Biochemist: The target is a ubiquitin-conjugating enzyme family protein from Parabasalia.

Target sequence: MVEPPRNFRLLDELETGEKDQDMPAGISFGLEDYSDMTLTNWIGTIFGMPKTCYDGRVYTIKIVCGPDYPKVAPKVNFVTKINLPFVDKNGHIKPAQFPLLGNWNSSTTILKILTEIYETMKKNPQLPQPSDGTF

Starting binder sequence: SELRRRVYALLEEVAAAVEDYEEGPPTDEQLRRVRAFVAEVEAHYEAVKASGEGADELDEYGYTPAELLDYLIKRGKLLARAMRQALAERRAQ

A model of the two together, with the target as the first chain:
């Protein structure tokens, strides 16, 4: 059977994450397990910006690209504890408060999602944060 | 076209190789075959890229032959990486 467009898109995204010299500073992403040929489970990393409430922390984010990706939005949750307007008490991103996921466009990429999270953190440099840890 | 048929045959080959990988532990022979497959596809990709052959011959999803060959390279390289890792882990036991 011909490989689905999902895999074509996700392999292109993997190449982008591996060649991250042009990516915003402090953002990276890749597969959680490179031996999993389904390309489903991804890890994003955002380094906490200096002189902000995030300083000194590394934020791990799980991205799950299901079988209908990119027609359907991925599921996105923080592993590292964080307080942001669109993150619920279990670390999941609330689509109603995060338009890239709530008003999904098939052209949206993992990098675009992580970039929007980073920009929101940058706009909220003094939000009270929970103790360091995981959800 | 002949190019289209060749590309579709290569798509079938990589799909079969992934299925074989998912069914059991990889062997050194399987890894060698996947690496040879990638090298062969890379040569086709370079030739098609240079000539522009089939640039207007889109598949059912709108991909050109060059785009499908690039996909095959990426898919094969990931599979080879997965096989190499699994073989290395077995030897380390």
């Amino acid at each position: 059977m011909v490989e689905p467009p999902r895999n074509f898109r996700l392999l292109d995204e993997l190449e982008t994450g591996e060649k991250d010299q042009d990516m915003p500073a402090g953002i990276s992403f890749g597969l959680e397990d490179y031996s999993d040929m389904t390309l489903t489970n991804w890890i994003g990393t955002i380094f906490g910006m200096p002189k902000t409430c995030y300083d000194g922390r590394v934020y791990t984010i799980k991205i799950v690209c299901g079988p209908d990706y990119p027609k359907v939005a991925p599921k996105v949750n923080f592993v590292t504890k964080i307080n942001l307007p669109f993150v619920d008490k279990n670390g999941h991103i609330k689509p109603a408060q995060f338009p890239l996921l709530g008003n999904w466009n098939s052209s949206t990429t993992i990098l675009k999602i992580l970039t929007e999270i980073y920009e929101t953190m940058k706009k909220n440099p003094q939000l009270p944060q929970p103790s360091d840890g995981t959800f | 076209s002949e190019l289209r048929r060749r590309v579709y045959a290569l798509l079938e080959e990589v799909a079969a190789a992934v299925e074989d990988y998912e069914e059991g532990p990889p062997t050194d022979e399987q890894l060698r075959r996947v690496r040879a497959f990638v090298a062969e596809v890379e040569a086709h990709y370079e030739a098609v890229k240079a000539s522009g052959e089939g640039a207007d011959e889109l598949d059912e999803y709108g991909y050109t032959p060059a785009e499908l060959l690039d996909y095959l390279i990426k898919r094969g390289k990931l599979l080879a990486r997965a096989m190499r890792q699994a073989l290395a882990e077995r030897r380390a036991q």

Structural biologist: Every structure and effect here comes from comparing computed models, not from measurement.

Biochemist: Take Y61W, Y71G and L78M together. Binder Y61 touches target P5, Y71 hydrogen-bonds to target E3 and packs against N7, F8 and L11, and L78 meets target L14, L31 and M37.

Structural biologist: Predicted binding is much weaker, with no reliable pose. Glycine removes a well-connected ring and may loosen the binder's third helix, though the other changes could contribute.

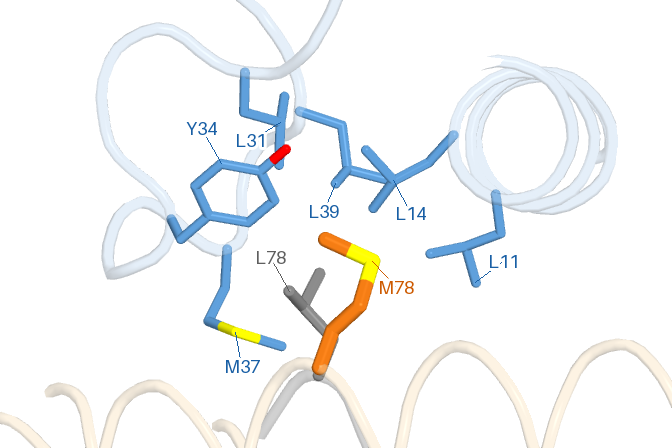
L78M overlaid on the parent pose near target L14, L31 and M37, with the old side chain gray, the new one orange and target residues blue. Here and below, any dashes link polar atoms that lie close in one sampled model; only those that persist from model to model count as bonds in the text.

Biochemist: What about E67R with K74L? Binder E67 rests on target F8, while K74 lies against target L11 and forms salt bridges with D12 and E15.

Structural biologist: Predicted affinity drops sharply, and the binder's position becomes uncertain. Leucine cannot pair with those acidic residues, which is one plausible cause.

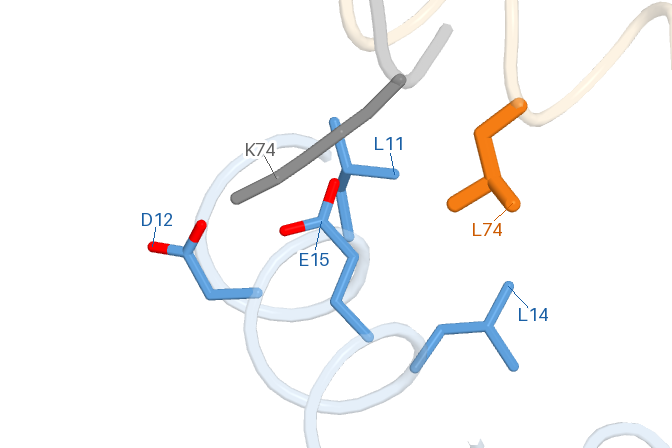
K74L beside target L11, D12 and E15.

Biochemist: And V18I with R81E? V18, in the binder's first helix, touches target M37. R81 pairs with target E18 and leans on Y34.

Structural biologist: This is expected to be a far weaker binder, without a dependable pose. Glutamate would face another negative charge, so repulsion may matter more than the extra carbon of isoleucine.

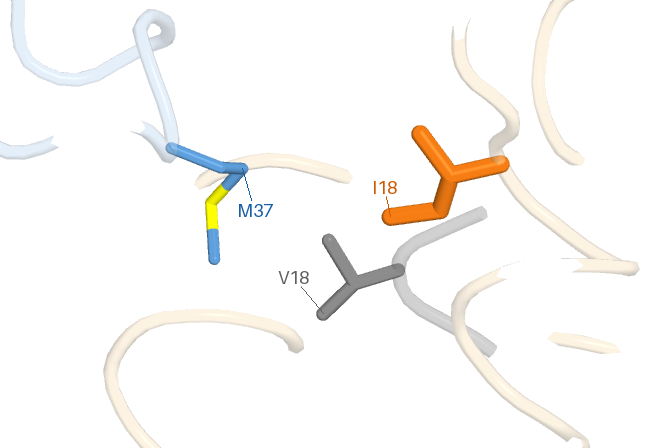
V18I overlaid on the parent pose beside target M37.

Biochemist: Suppose that arginine, the partner of target E18, changes through R81W, along with L68E at a binder site with no consistent target contact.

Structural biologist: The pair is predicted to diminish binding greatly, leaving the placement unresolved. Tryptophan cannot form the salt bridge, and a charge at 68 might disturb the binder's own packing.

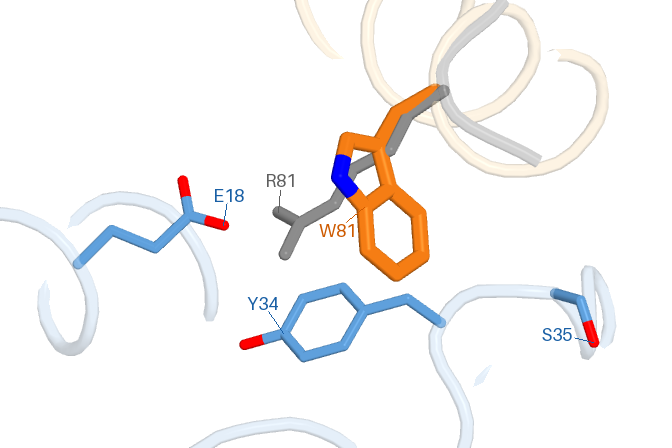
R81W overlaid on the parent pose near target E18, Y34 and S35.

Biochemist: How do E67R, R75Y and A82R fare? Binder E67 touches target F8, and A82 touches target S35. R75 pairs with target E3, packs on L11 and M37, and hydrogen-bonds to the M37 backbone.

Structural biologist: Predicted binding is far weaker, and no convincing pose emerges. Arginine may be too large for the alanine's place, but the changes cannot be judged separately.

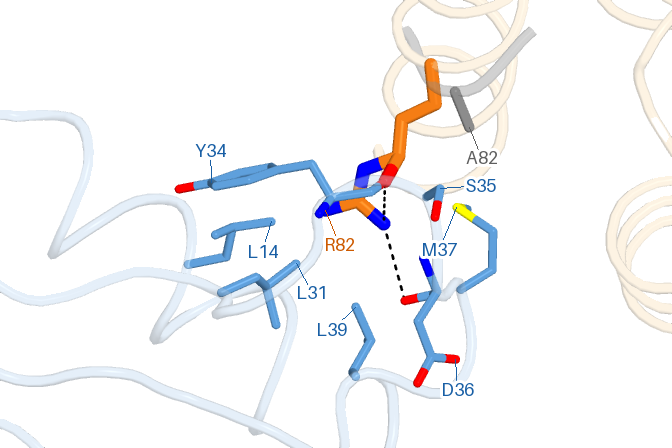
A82R near target Y34, S35 and M37.

Biochemist: Consider Y21F and Y61H. Binder Y21 hydrogen-bonds to the backbone of target S35 and packs on M37. Y61, in a loop, touches target P5.

Structural biologist: Predicted affinity increases, and this becomes the parent sequence. F21 lies against target S35 and M37, while H61 retains P5. The hydroxyl at 21 appears dispensable, but the contacts do not reveal which change helps.

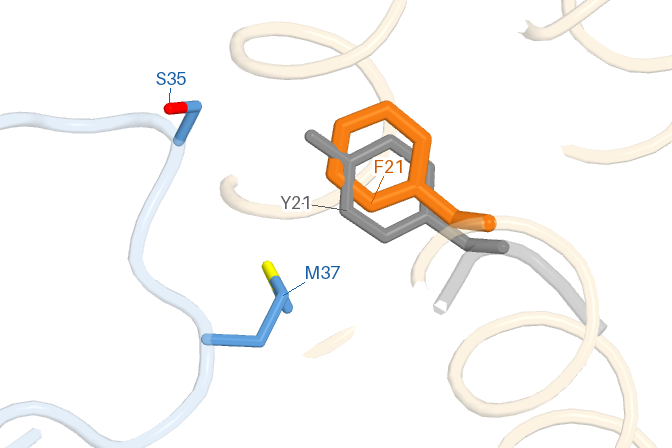
Y21F beside target S35 and M37.

Biochemist: What follows from F21I with L78F? Binder F21 covers target S35 and M37, and L78 sits against target L14, L31 and M37.

Structural biologist: A much weaker binder is expected, with no trustworthy pose. Both sites remain hydrophobic, so shape may matter: isoleucine has less reach, and phenylalanine needs more room.

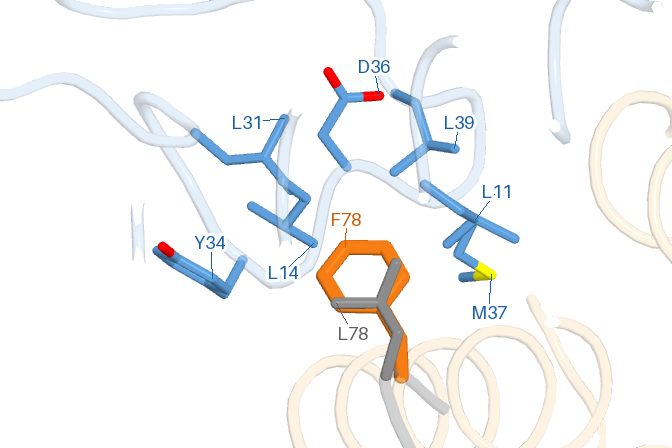
L78F among target L14, L31, Y34 and M37.

Biochemist: And L68W with A82G? Binder L68 now touches target F8, and A82 meets target S35.

Structural biologist: Predicted binding is essentially unchanged, so the parent sequence stays. W68 keeps the F8 contact, while G82 only grazes target Y34, S35 and M37. Binder L78 gains target L39, and Q85 hydrogen-bonds to target D33. Small gains and losses may cancel.

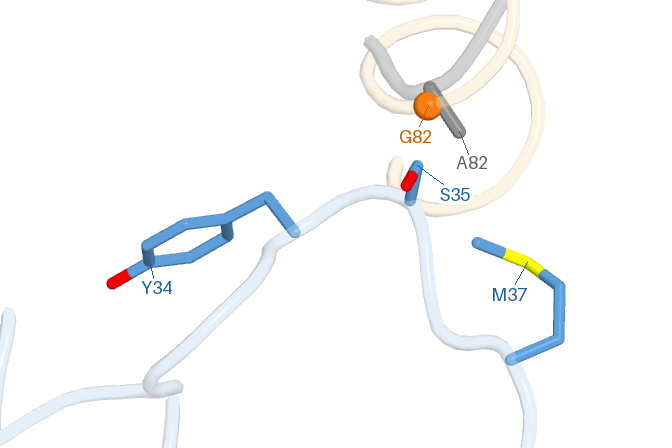
A82G near target Y34, S35 and M37.

Biochemist: What of R75N with L78I? Binder R75 reaches target E3, L11 and M37, and L78 meets target L14, L31 and M37.

Structural biologist: Predicted affinity decreases steeply, and the model cannot place the binder reliably. Asparagine may be too short to span L11 and M37, while isoleucine branches near the backbone and could fit differently.

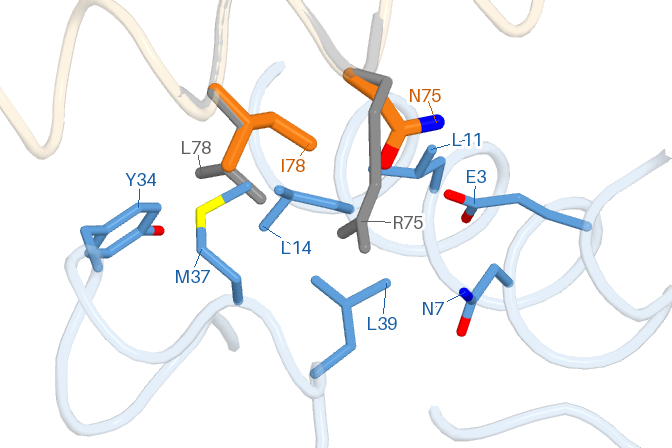
R75N and L78I overlaid on the parent pose near target E3, L11, L14 and M37.

Biochemist: R35E and L72A lie in the binder's second and third helices. Neither original residue contacts the target consistently.

Structural biologist: They are predicted to boost binding, and both join the parent sequence. Neither new residue makes steady contact either. Binder E60 gains target V2, binder L11 loses it, and R75 loses its salt bridge to target E3. These contacts leave the improvement unexplained.

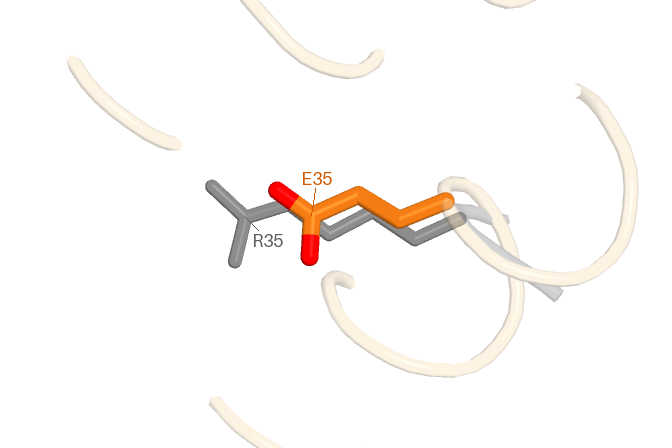
R35E, with no target residue near enough to show.

Biochemist: How about E12K with Y71R? Binder E12 touches target M1 and hydrogen-bonds to its backbone. Y71 spans target E3, N7, F8 and L11.

Structural biologist: Predicted binding is much weaker, and the pose is uncertain. Arginine probably substitutes poorly for a ring against F8 and L11, and the charge reversal at 12 could also cost something.

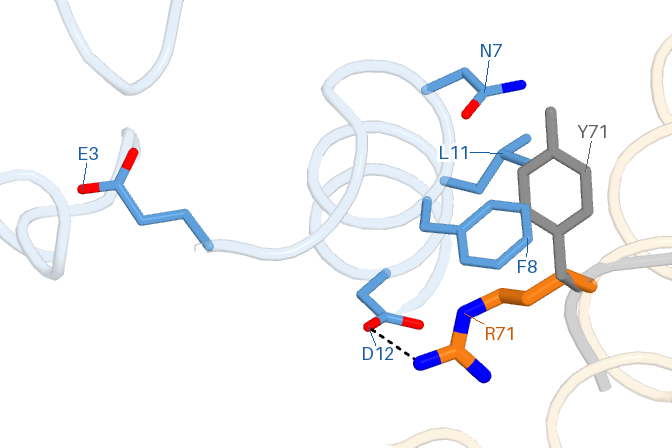
Y71R near target E3, N7, F8 and L11.

Biochemist: Take E60L and R81I. Binder E60 touches target V2, and R81 still pairs with target E18 and rests on Y34.

Structural biologist: Predicted affinity decreases. L60 has no lasting contact, and I81 merely brushes Y34, with no salt bridge. Together with the glutamate and tryptophan variants, this suggests a preference for a long, positive side chain at 81.

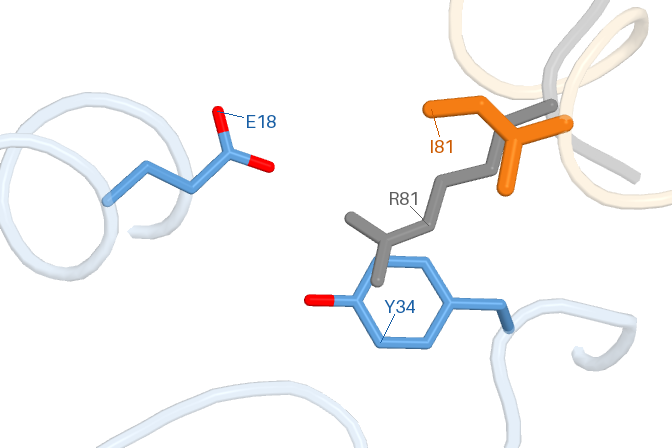
R81I near target E18 and Y34.

Biochemist: What about D59S with R75M? D59 is in a binder loop without steady target contact. R75 packs on target L11 and M37 and hydrogen-bonds to the M37 backbone.

Structural biologist: This is expected to be a stronger binder, and it becomes the parent sequence. M75 keeps only L11. Binder S59 and Y8 now hydrogen-bond to target E3, and Y8 packs on V2 and E3. Meanwhile binder Y71 loses E3, and E60 loses V2. Removing a negative charge may make the loop more welcoming to E3, though neither change is tested alone.

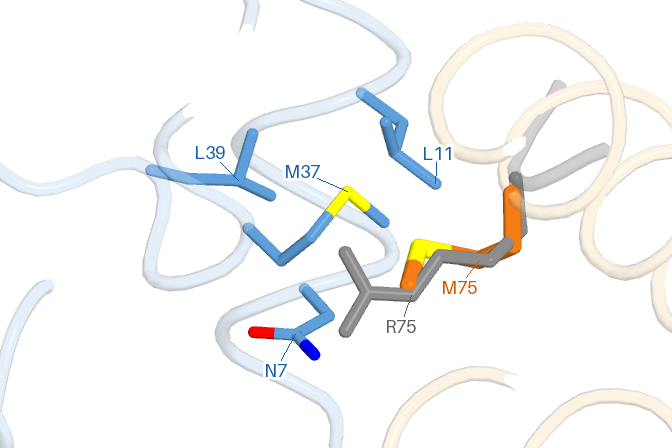
R75M near target N7, L11 and M37.

Biochemist: And Y8E with E67D? Binder Y8 packs on target V2 and E3 and hydrogen-bonds to E3. E67 by now only skims target F8.

Structural biologist: Predicted binding is weaker. Binder E8 holds no steady contact, while D67 still skims F8. Trading the ring for an acid near target E3 seems the likelier cause.

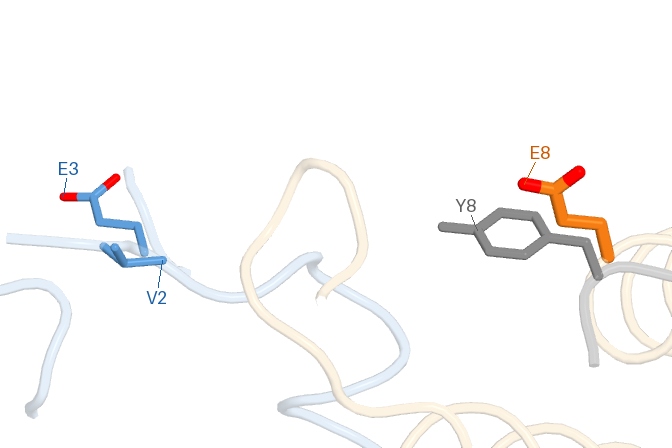
Y8E near target V2 and E3.

Biochemist: Suppose Y8T is paired with L78W. Binder Y8 holds target V2 and E3, and L78 now rests on target Y34 and M37.

Structural biologist: That is predicted to diminish binding severely, with no credible pose. Threonine offers a hydroxyl but probably lacks the reach, and tryptophan may crowd the leucine's site.

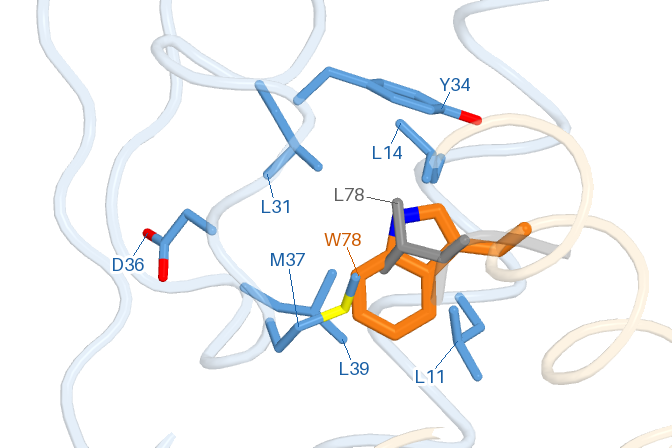
L78W among target L31, Y34 and M37.

Biochemist: What happens with S59N and L78M? Binder S59 hydrogen-bonds to target E3, and L78 packs on target Y34 and M37.

Structural biologist: Predicted affinity falls a long way, and the placement is again unreliable. Asparagine may not reproduce serine's geometry. Every variant replacing L78 has fared poorly, which suggests a close fit, although each carries other changes.

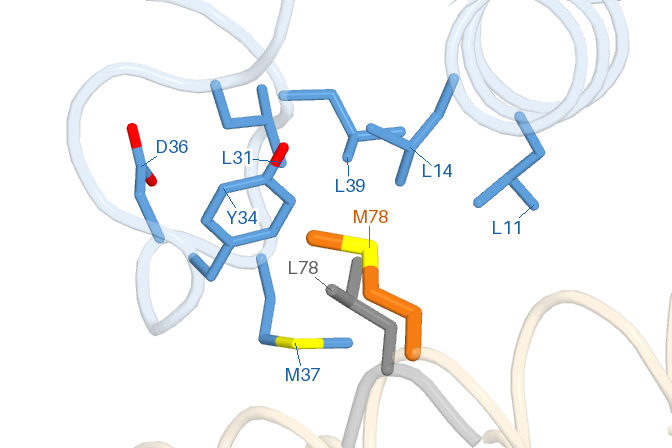
L78M near target L31, Y34 and M37.

Biochemist: Consider Y8H with Y63L. Binder Y8 engages target V2 and E3, and the loop residue Y63 lies against target F8.

Structural biologist: A far weaker binder is expected. H8 has no consistent contact, and L63 only grazes target P4 and F8. Binder L11, S59 and H61 lose target V2, E3 and M1 respectively, although F21 regains target S35. The smaller side chains seem to loosen the hold on the target's N-terminal stretch.

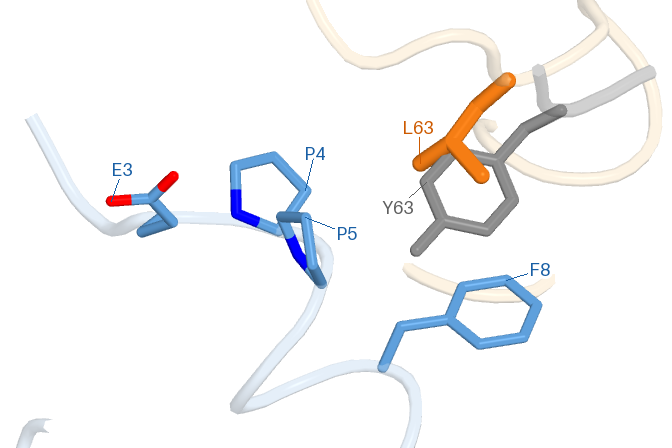
Y63L near target P4, P5 and F8.

Biochemist: How about E22Q, G24N and M75Y? Binder E22 just brushes target M37, G24 has no steady contact, and M75 touches target L11.

Structural biologist: Predicted binding is stronger, so all three enter the parent sequence. Y75 packs on target L11 and M37 and restores the hydrogen bond to the M37 backbone. Q22 grazes target M37 and T38, and N24 makes no lasting contact. Binder Y8 loses its packing on target E3.

Tyrosine plausibly helps by combining a hydrophobic ring with a hydrogen-bond donor. Its earlier appearance in a poor variant may reflect the accompanying E67R and A82R, or the different parent sequence.

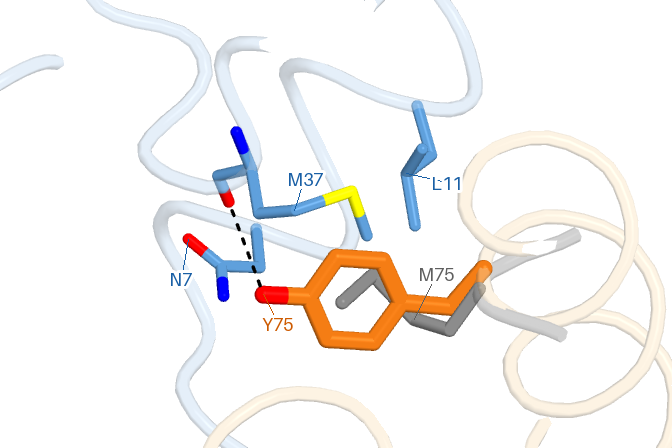
M75Y beside target N7, L11 and M37.

Biochemist: Which design is best overall?

Structural biologist: That one. Relative to the start it carries Y21F, E22Q, G24N, R35E, D59S, Y61H, L72A and R75Y. Its predicted binding is much stronger, and its interface is modelled with confidence.

Final binder sequence: SELRRRVYALLEEVAAAVEDFQENPPTDEQLRRVEAFVAEVEAHYEAVKASGEGADELSEHGYTPAELLDYAIKYGKLLARAMRQALAERRAQ

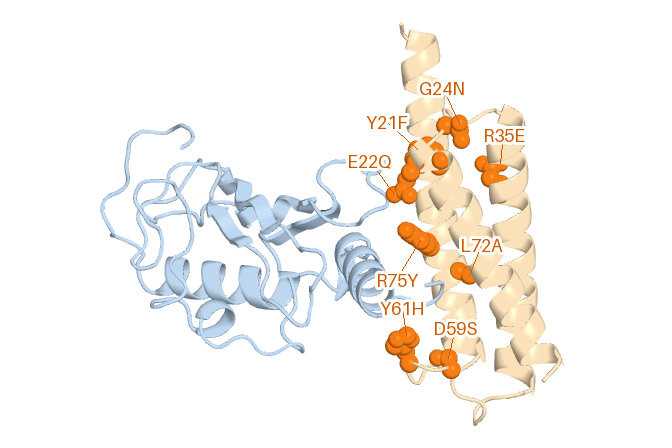
The final complex, with the target pale blue, the binder pale orange and side chains that differ from the start as orange spheres.

Biochemist: So what does this target want from a binder?

Structural biologist: The predictions favor a hydrophobic core edged with polar partners, mostly on the binder's third helix. Binder Y71 covers target F8 and L11, with Y63 and L68 also on F8. Position 75 suits a long or aromatic side chain that reaches target L11, ideally M37 too. Leucine at 78 fits against target L31, Y34 and M37, while binder V18, F21 and L79 surround M37.

At the edges, the models favor positive K74 facing target D12 and E15, and R81 facing E18. Target V2 and E3 suit tyrosine at binder position 8, with a small, neutral hydrogen-bond donor at 59 for E3.

The predictions argue against removing those positive charges, replacing the tyrosines at 8 and 71, reshaping L78, or putting a short residue at 75. Position 82 is probably best kept small. Because the changes always come in combination, each preference remains an inference.